Interviewer: What is the target, and where does the binder sit?

Designer: It is a thioredoxin domain-containing protein from Saccharomycetales yeasts. The site combines an exposed tryptophan, loops with accessible backbone groups and an acidic patch.

Interviewer: The target sequence is: MSRVLLRPFLRSQASALQNPGSQQIRLNSSLIKEVTSLKQFKEEIATPKLSVVDFYATWCGPCKAIAPVLENFSNSYKDSTNFLKVDVDQNEEVAMEYGVSAMPTFVLFKNGEGIGKIVGANAQGLKKAIEEYK

The starting design, an 88-residue minibinder, is: DTEEFYSIMYYLYRLAKKIVKKLARQNGASDDIVRRFRRKIRKALRRFLRKFDANRDDGDLAPKTVEDFYKRLQKILKELKKFLKKNS

This is the structural model for those sequences.
């Protein structure tokens, strides 16, 4: 019965309760910063460090599907690259300012300037672009 | 494909919201009317996306869902036009 499958889960939770800090740290935060205004967006991309911006919508299936890959990239490139995300439904003016017309779209920035664009959930194309511009 | 479906739905959604604001502005309608009809459009989008997500193994569903959403948007825009004409 399904109760047998619950014992390993409950055992794992009991262990976490005994050592709470060591087992929860890796799940507490994302390195991808949500941007919620055009002003904030322009401030965030002004850096000489590479910025990768994920233009997404919460209702977009491919956007959800690639999200774990983007989380992995944010950790792999944390020393060279800032990762940002923009909900196009909540931030229409940011999406319009940067010409976002497909879901998802990734735009790469340095010093406030768009230097690359990856349209669609193209993880390998995005990785290649990050390696090129980092 | 699936990415094309979501991009077309986003395009129709954005276009319809833009038309609502344009029609409302042309007729001196309040921001409340713009928000009301944009809410109808958002609700329609969520309804058709839920239908698509629940049945995504059906290969014919994407074109039909796009068509049905477009027809619903046309109905919402006709409703707005009637409202603006009555209240002009």
């Amino acid at each position: 019965m399904s109760r047998v499958l619950l014992r390993p889960f409950l055992r794992s939770q009991a262990s976490a309760l005994q050592n709470p800090g060591s087992q929860q740290i890796r799940l507490n935060s994302s390195l991808i910063k949500e941007v919620t205004s055009l002003k904030q967006f322009k401030e965030e991309i002004a850096t000489p460090k590479l910025s990768v911006v994920d233009f997404y919508a919460t209702w977009c299936g491919p956007c959800k599907a690639i999200a774990p890959v983007l989380e992995n990239f944010s950790n792999s490139y944390k020393d060279s690259t800032n990762f940002l995300k923009v909900d196009v439904d909540q931030n229409e003016e940011v999406a319009m300012e940067y010409g976002v017309s497909a879901m998802p779209t990734f735009v790469l920035f340095k010093n406030g300037e768009g230097i690359g664009k990856i349209v669609g959930a193209n993880a390998q194309g995005l990785k290649k672009a990050i390696e090129e511009y980092k | 494909d699936t990415e094309e479906f979501y991009s077309i739905m986003y395009y129709l959604y954005r276009l319809a919201k833009k038309i609502v604001k344009k029609l409302a502005r042309q007729n001196g309608a309040s921001d409340d009317i713009v928000r009301r009809f944009r809410r109808k459009i958002r609700k329609a989008l969520r309804r058709f996306l839920r239908k698509f997500d629940a049945n995504r193994d059906d290969g014919d569903l994407a074109p039909k869902t796009v068509e049905d959403f477009y027809k619903r948007l046309q109905k919402i825009l006709k409703e707005l036009k009637k409202f603006l004409k009555k209240n002009s």

How should we read the results?

Designer: However plausible, the structures and binding effects are computed predictions, not measurements.

Interviewer: What happens with Y10I, Y13I and R14Y in the binder's first helix?

Designer: Y10 touches target W59, V88 and M103, while Y13 hydrogen-bonds to target D89 and R14 to the backbone of V100. Predicted affinity falls sharply against the start, and the variant cannot be placed reliably. Lost aromatic packing and hydrogen bonds may both contribute.

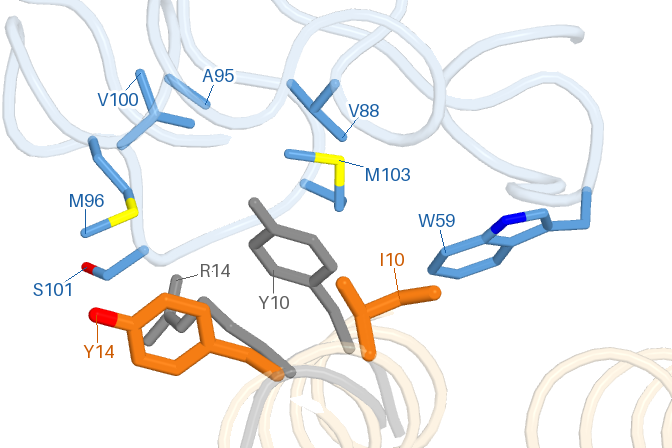
Y10I and R14Y are overlaid on the earlier pose near target W59, V100 and M103, with old side chains gray, new ones orange and target residues blue. Throughout, dashed lines are the polar contacts of just the one model drawn; the text follows the consensus of the predictions, so the two can differ.

Interviewer: What about I8A with Y13H?

Designer: Binder I8 has no lasting target contact, whereas Y13 bonds to target D89. The variant ranks lower, with an uncertain placement, so the start remains the running best. Histidine may reach D89 less well, or alanine may loosen the binder's own packing.

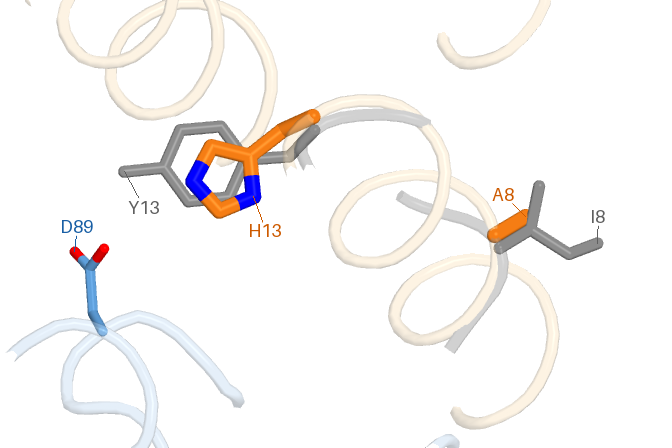
Y13H and I8A are overlaid on the earlier pose with target D89.

Interviewer: And S7T, Y11Q and K18M?

Designer: Binder S7 touches target A102 and hydrogen-bonds to the backbone of M103; Y11 and K18 make no steady contacts. The modelled interface improves greatly, making this the running best.

T7 keeps serine's contacts, Q11 bonds to the backbone of target S101, and M18 grazes target M96. Binder Y13 also gains contact with target W59. The extra backbone bond plausibly secures the helix along the loop, though no edit is tested alone.

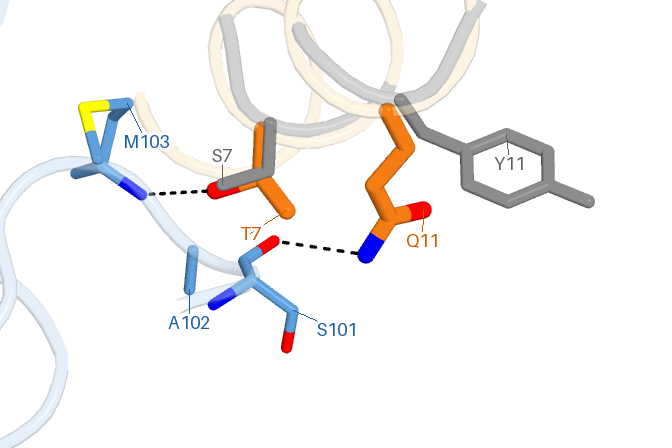
S7T and Y11Q appear beside target S101, A102 and M103.

Interviewer: Carrying those forward, what do Q11K, R14I and R38E do?

Designer: Q11 and R14 bond to the target backbone, and R38, in the binder's second helix, now forms a salt bridge with target E92. The edits are predicted to weaken binding greatly. K11 touches S101 without the bond, I14 only brushes E92, and E38 disengages. Binder K21 gains a bridge to E92, apparently too little to offset the lost polar contacts.

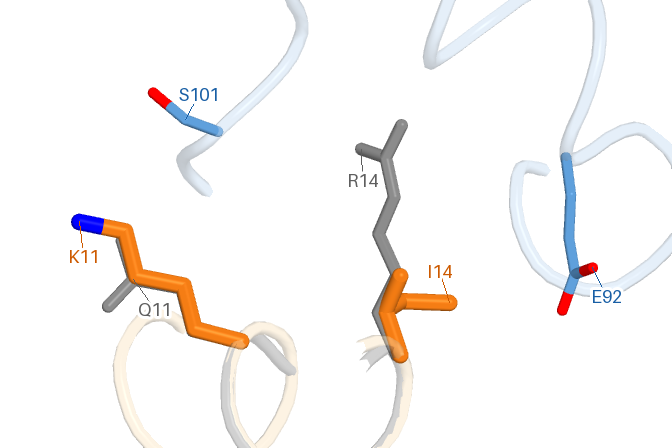
R14I and Q11K appear near target E92 and S101, with the old binder overlaid on the new pose.

Interviewer: How do R38Q and L45S fare?

Designer: R38 pairs with target E92, and L45, on the same helix, rests against target W59. This variant ranks far lower. Neither replacement holds a contact, the binder shifts, and its Y13 and K17 lose target W59 and D89 respectively. The second helix may therefore help position the first.

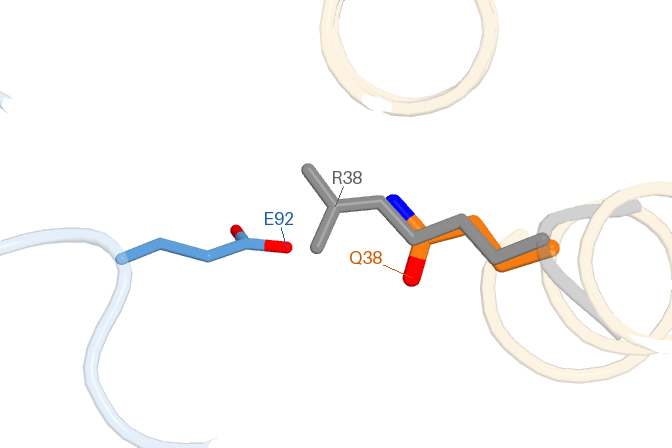
R38Q is shown with target E92.

Interviewer: What follows from Y10P, Q11K and R38M?

Designer: Y10 lies against target W59, V88, S101 and M103, while Q11 bonds to S101 and R38 to E92. The modelled interface deteriorates severely, leaving no dependable pose. Proline probably disrupts the helix, on top of removing the ring.

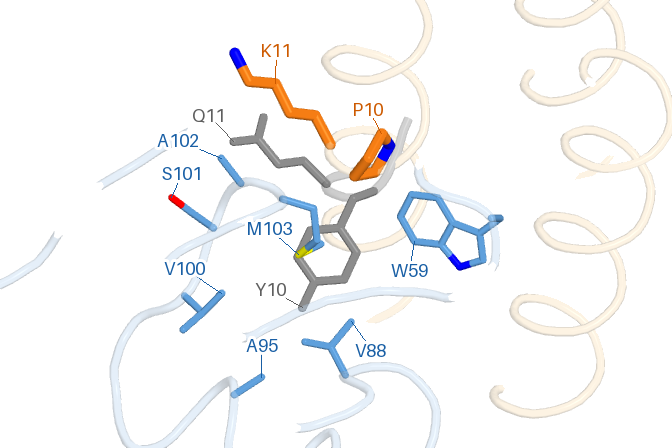
Y10P and Q11K appear near target W59, V88, S101 and M103.

Interviewer: And Y10A, Y13R and M18V?

Designer: Y10 has those same contacts, Y13 meets target W59 and D89, and M18 lightly touches target M96. Predicted affinity drops steeply, and no placement is convincing. Alanine likely leaves the ring's space empty, although the other edits may contribute.

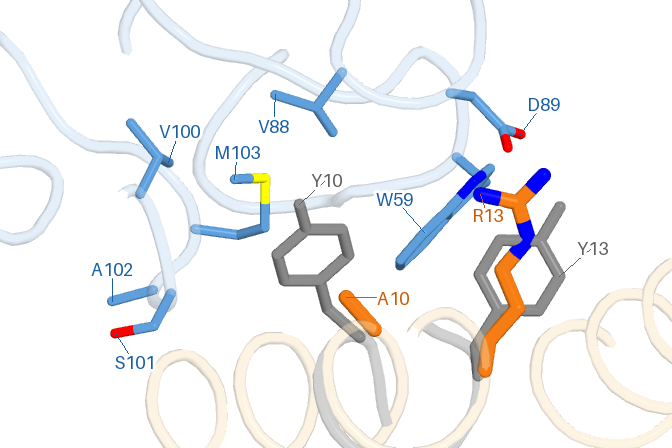
Y10A and Y13R are overlaid on the earlier pose near target W59, V88 and D89.

Interviewer: What about T7I, R14Q and L45G?

Designer: T7 and R14 bond to the target backbone at M103 and V100, and L45 touches target W59. The variant ranks far below the running best, with its pose unresolved. Isoleucine lacks threonine's hydroxyl, glutamine is shorter than arginine, and glycine has no side chain, so several anchors may disappear together.

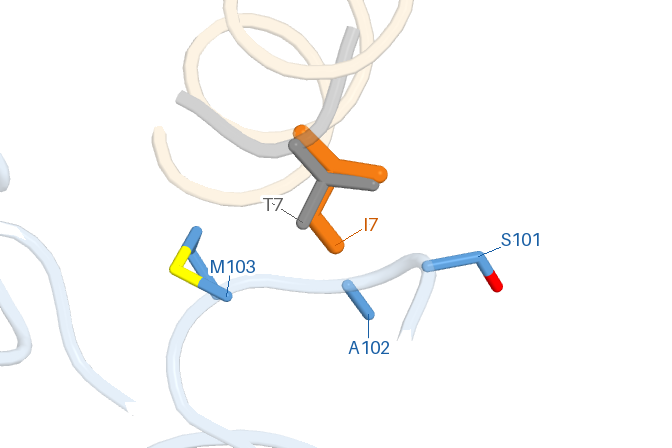
T7I is overlaid on the earlier pose beside target S101, A102 and M103.

Interviewer: How do E3A, Q11M and L45M compare?

Designer: Binder E3 touches target P62, G120 and A121, bonding to the last one's backbone. Q11 bonds to target S101, and L45 meets W59. These edits are predicted to weaken binding substantially. New contacts are uncertain, but the nonpolar side chains at 3 and 11 probably forfeit both hydrogen bonds.

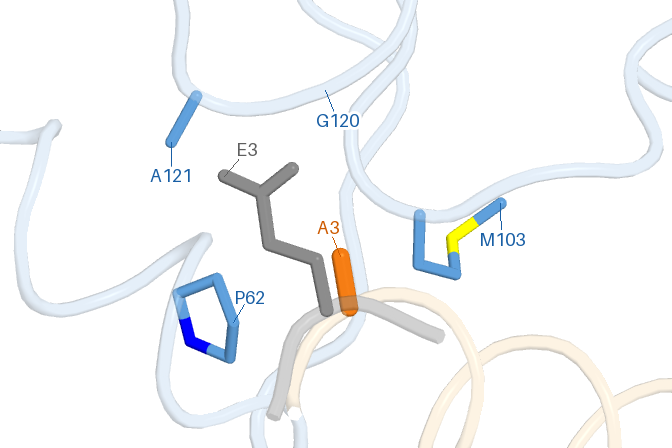
E3A appears with target P62, G120 and A121.

Interviewer: And T7M with L49Y?

Designer: T7 sits against target A102 and M103, while L49, in the second helix, touches target W59. Predicted affinity falls a long way, without a trustworthy pose. Both larger residues may crowd the interface, and methionine also lacks the hydroxyl.

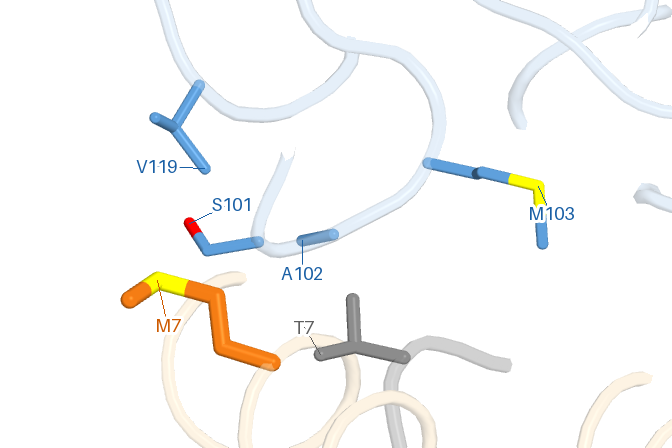
T7M is shown near target A102, M103 and V119.

Interviewer: What do E3D, Y10M and K17Y bring?

Designer: E3 bonds to target A121, Y10 nestles against W59 and its neighbours, and K17 bridges target D89 and E92. The modelled interface deteriorates greatly, and the binder finds no clear position. Shorter reach, a missing ring and a lost positive charge are all plausible causes.

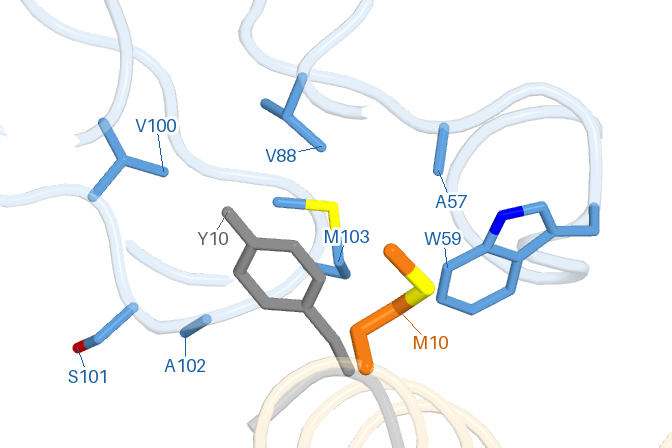
Y10M is overlaid on the earlier pose among target W59, V88 and M103.

Interviewer: What about Y13H with L49I?

Designer: Y13 touches target W59 and bonds to D89; L49 also touches W59. The pair is predicted to strengthen binding and becomes the running best.

H13 only skims D89, I49 retains W59, and binder M9 now reaches that tryptophan too. Binder T2 loses target P62, and E3 loses its packing against A121. A better fit around W59 may outweigh these losses. Since Y13H also appears in an earlier, lower-ranked variant, histidine itself cannot be credited.

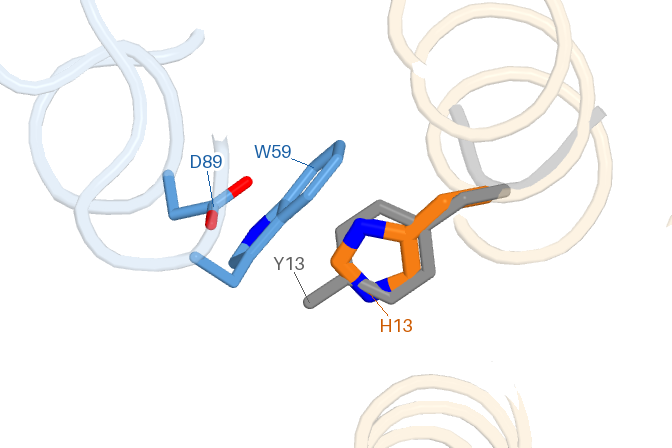
Y13H appears beside target W59 and D89.

Interviewer: From that design, what happens with Y6R, Y10F and L45D?

Designer: Binder Y6 covers target W59, C60, G61 and P62. Y10 and L45 also touch W59, and Y10 now bonds to the backbone of target V100. Predicted affinity plunges, and the pose is unreliable. Charges probably suit this largely nonpolar surface poorly, and phenylalanine cannot make tyrosine's hydrogen bond.

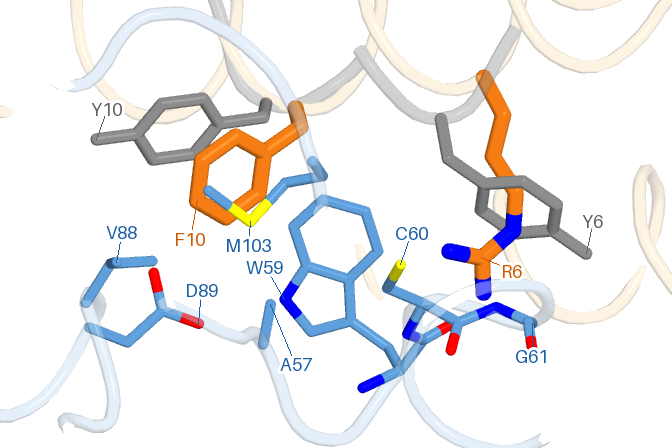
Y10F and Y6R are overlaid on the earlier pose near target W59, C60, G61 and V88.

Interviewer: And K21R with D57N?

Designer: Neither K21, in the binder's first helix, nor D57, in a loop, steadily touches the target. Predicted affinity is essentially unchanged, and the edits are not kept. R21 makes glancing contact with target E92, apparently adding little, and N57 makes none that lasts.

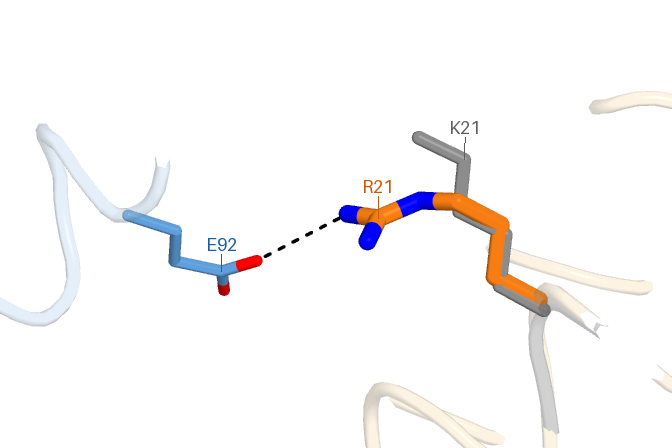
K21R is shown with target E92.

Interviewer: How about R38V and L73A?

Designer: R38 bridges to target E92, while L73, in the binder's third helix, has no regular target partner. The variant ranks much lower. Neither new residue engages the target, binder K17 loses D89, and L45 loses W59. Binder R42 picks up target E92, Y10 leans on V100 and H13 meets W59, seemingly without compensating. The lost arginine may matter, as may looser internal packing at 73.

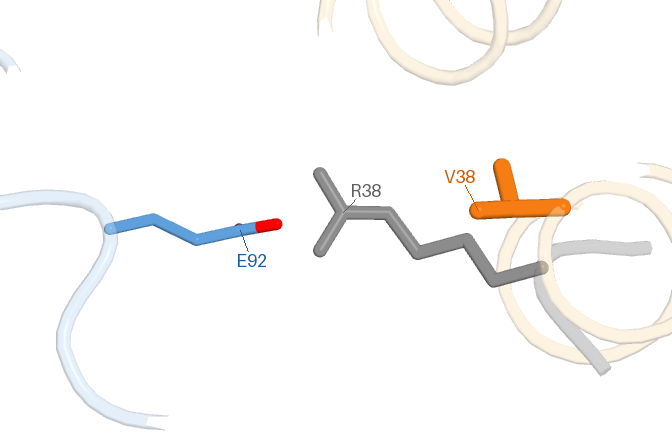
R38V appears with target E92.

Interviewer: What do T2V, L15G and V34I do?

Designer: These positions in the binder's first two helices have no persistent target contacts. The variant ranks about level, so the running best stands. The replacements make none either, which probably explains the indifference.

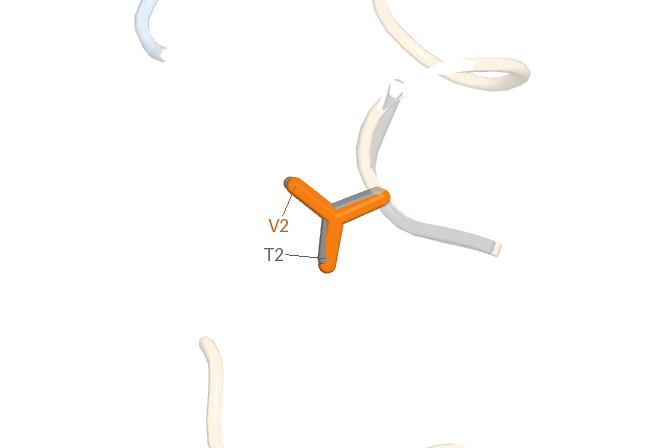
T2V is shown with no target residue close enough to draw.

Interviewer: And R36F, I41V and P63R?

Designer: R36 and I41 in the second helix and P63 in the third have no stable target partners. Predicted affinity holds roughly steady, and the edits are dropped. The new residues also stay unengaged. Binder M9 loses target W59, suggesting that this contact is dispensable.

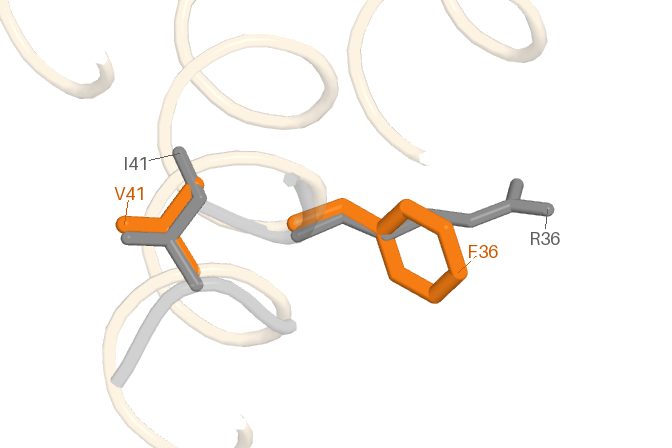
R36F and I41V are shown with no target residue near enough to draw.

Interviewer: Which design is best overall?

Designer: The one carrying S7T, Y11Q, Y13H, K18M and L49I. It ranks far higher than the start, and its interface is confidently predicted.

Its sequence is: DTEEFYTIMYQLHRLAKMIVKKLARQNGASDDIVRRFRRKIRKALRRFIRKFDANRDDGDLAPKTVEDFYKRLQKILKELKKFLKKNS

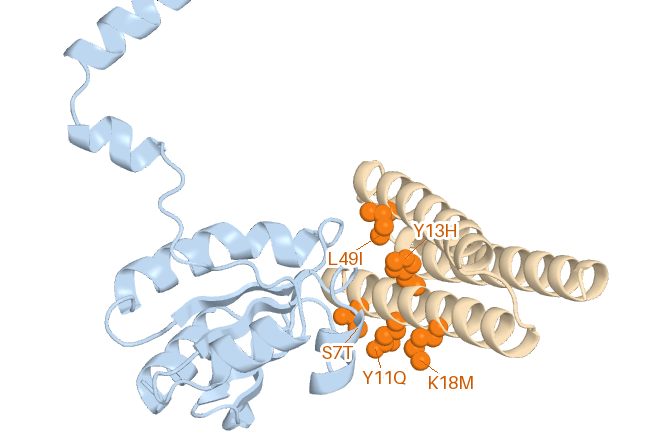
The final complex shows the target in pale blue and the binder in pale orange, with side chains changed from the start as orange spheres.

Interviewer: What does this target want from a binder?

Designer: The predictions favor aromatic and nonpolar cover around target W59, from tyrosines at binder positions 6 and 10, leucine at 45, and isoleucine or leucine at 49. They favor hydrogen bonds to the target backbone: binder E3 to A121, a small hydroxyl-bearing residue at 7 to M103, Q11 to S101, and Y10 and R14 to V100. Positive side chains at binder 17 and 38 complement the acidic patch of target D89 and E92, while binder M18 rests against target M96.

Variants rank lower when they replace Y10, put bulk at 7, strip those hydrogen bonds or charges, or make 45 polar. Edits away from the interface mostly appear neutral, though I8A and L73A remain suspect. Because every variant combines edits, these preferences for individual positions are inferences.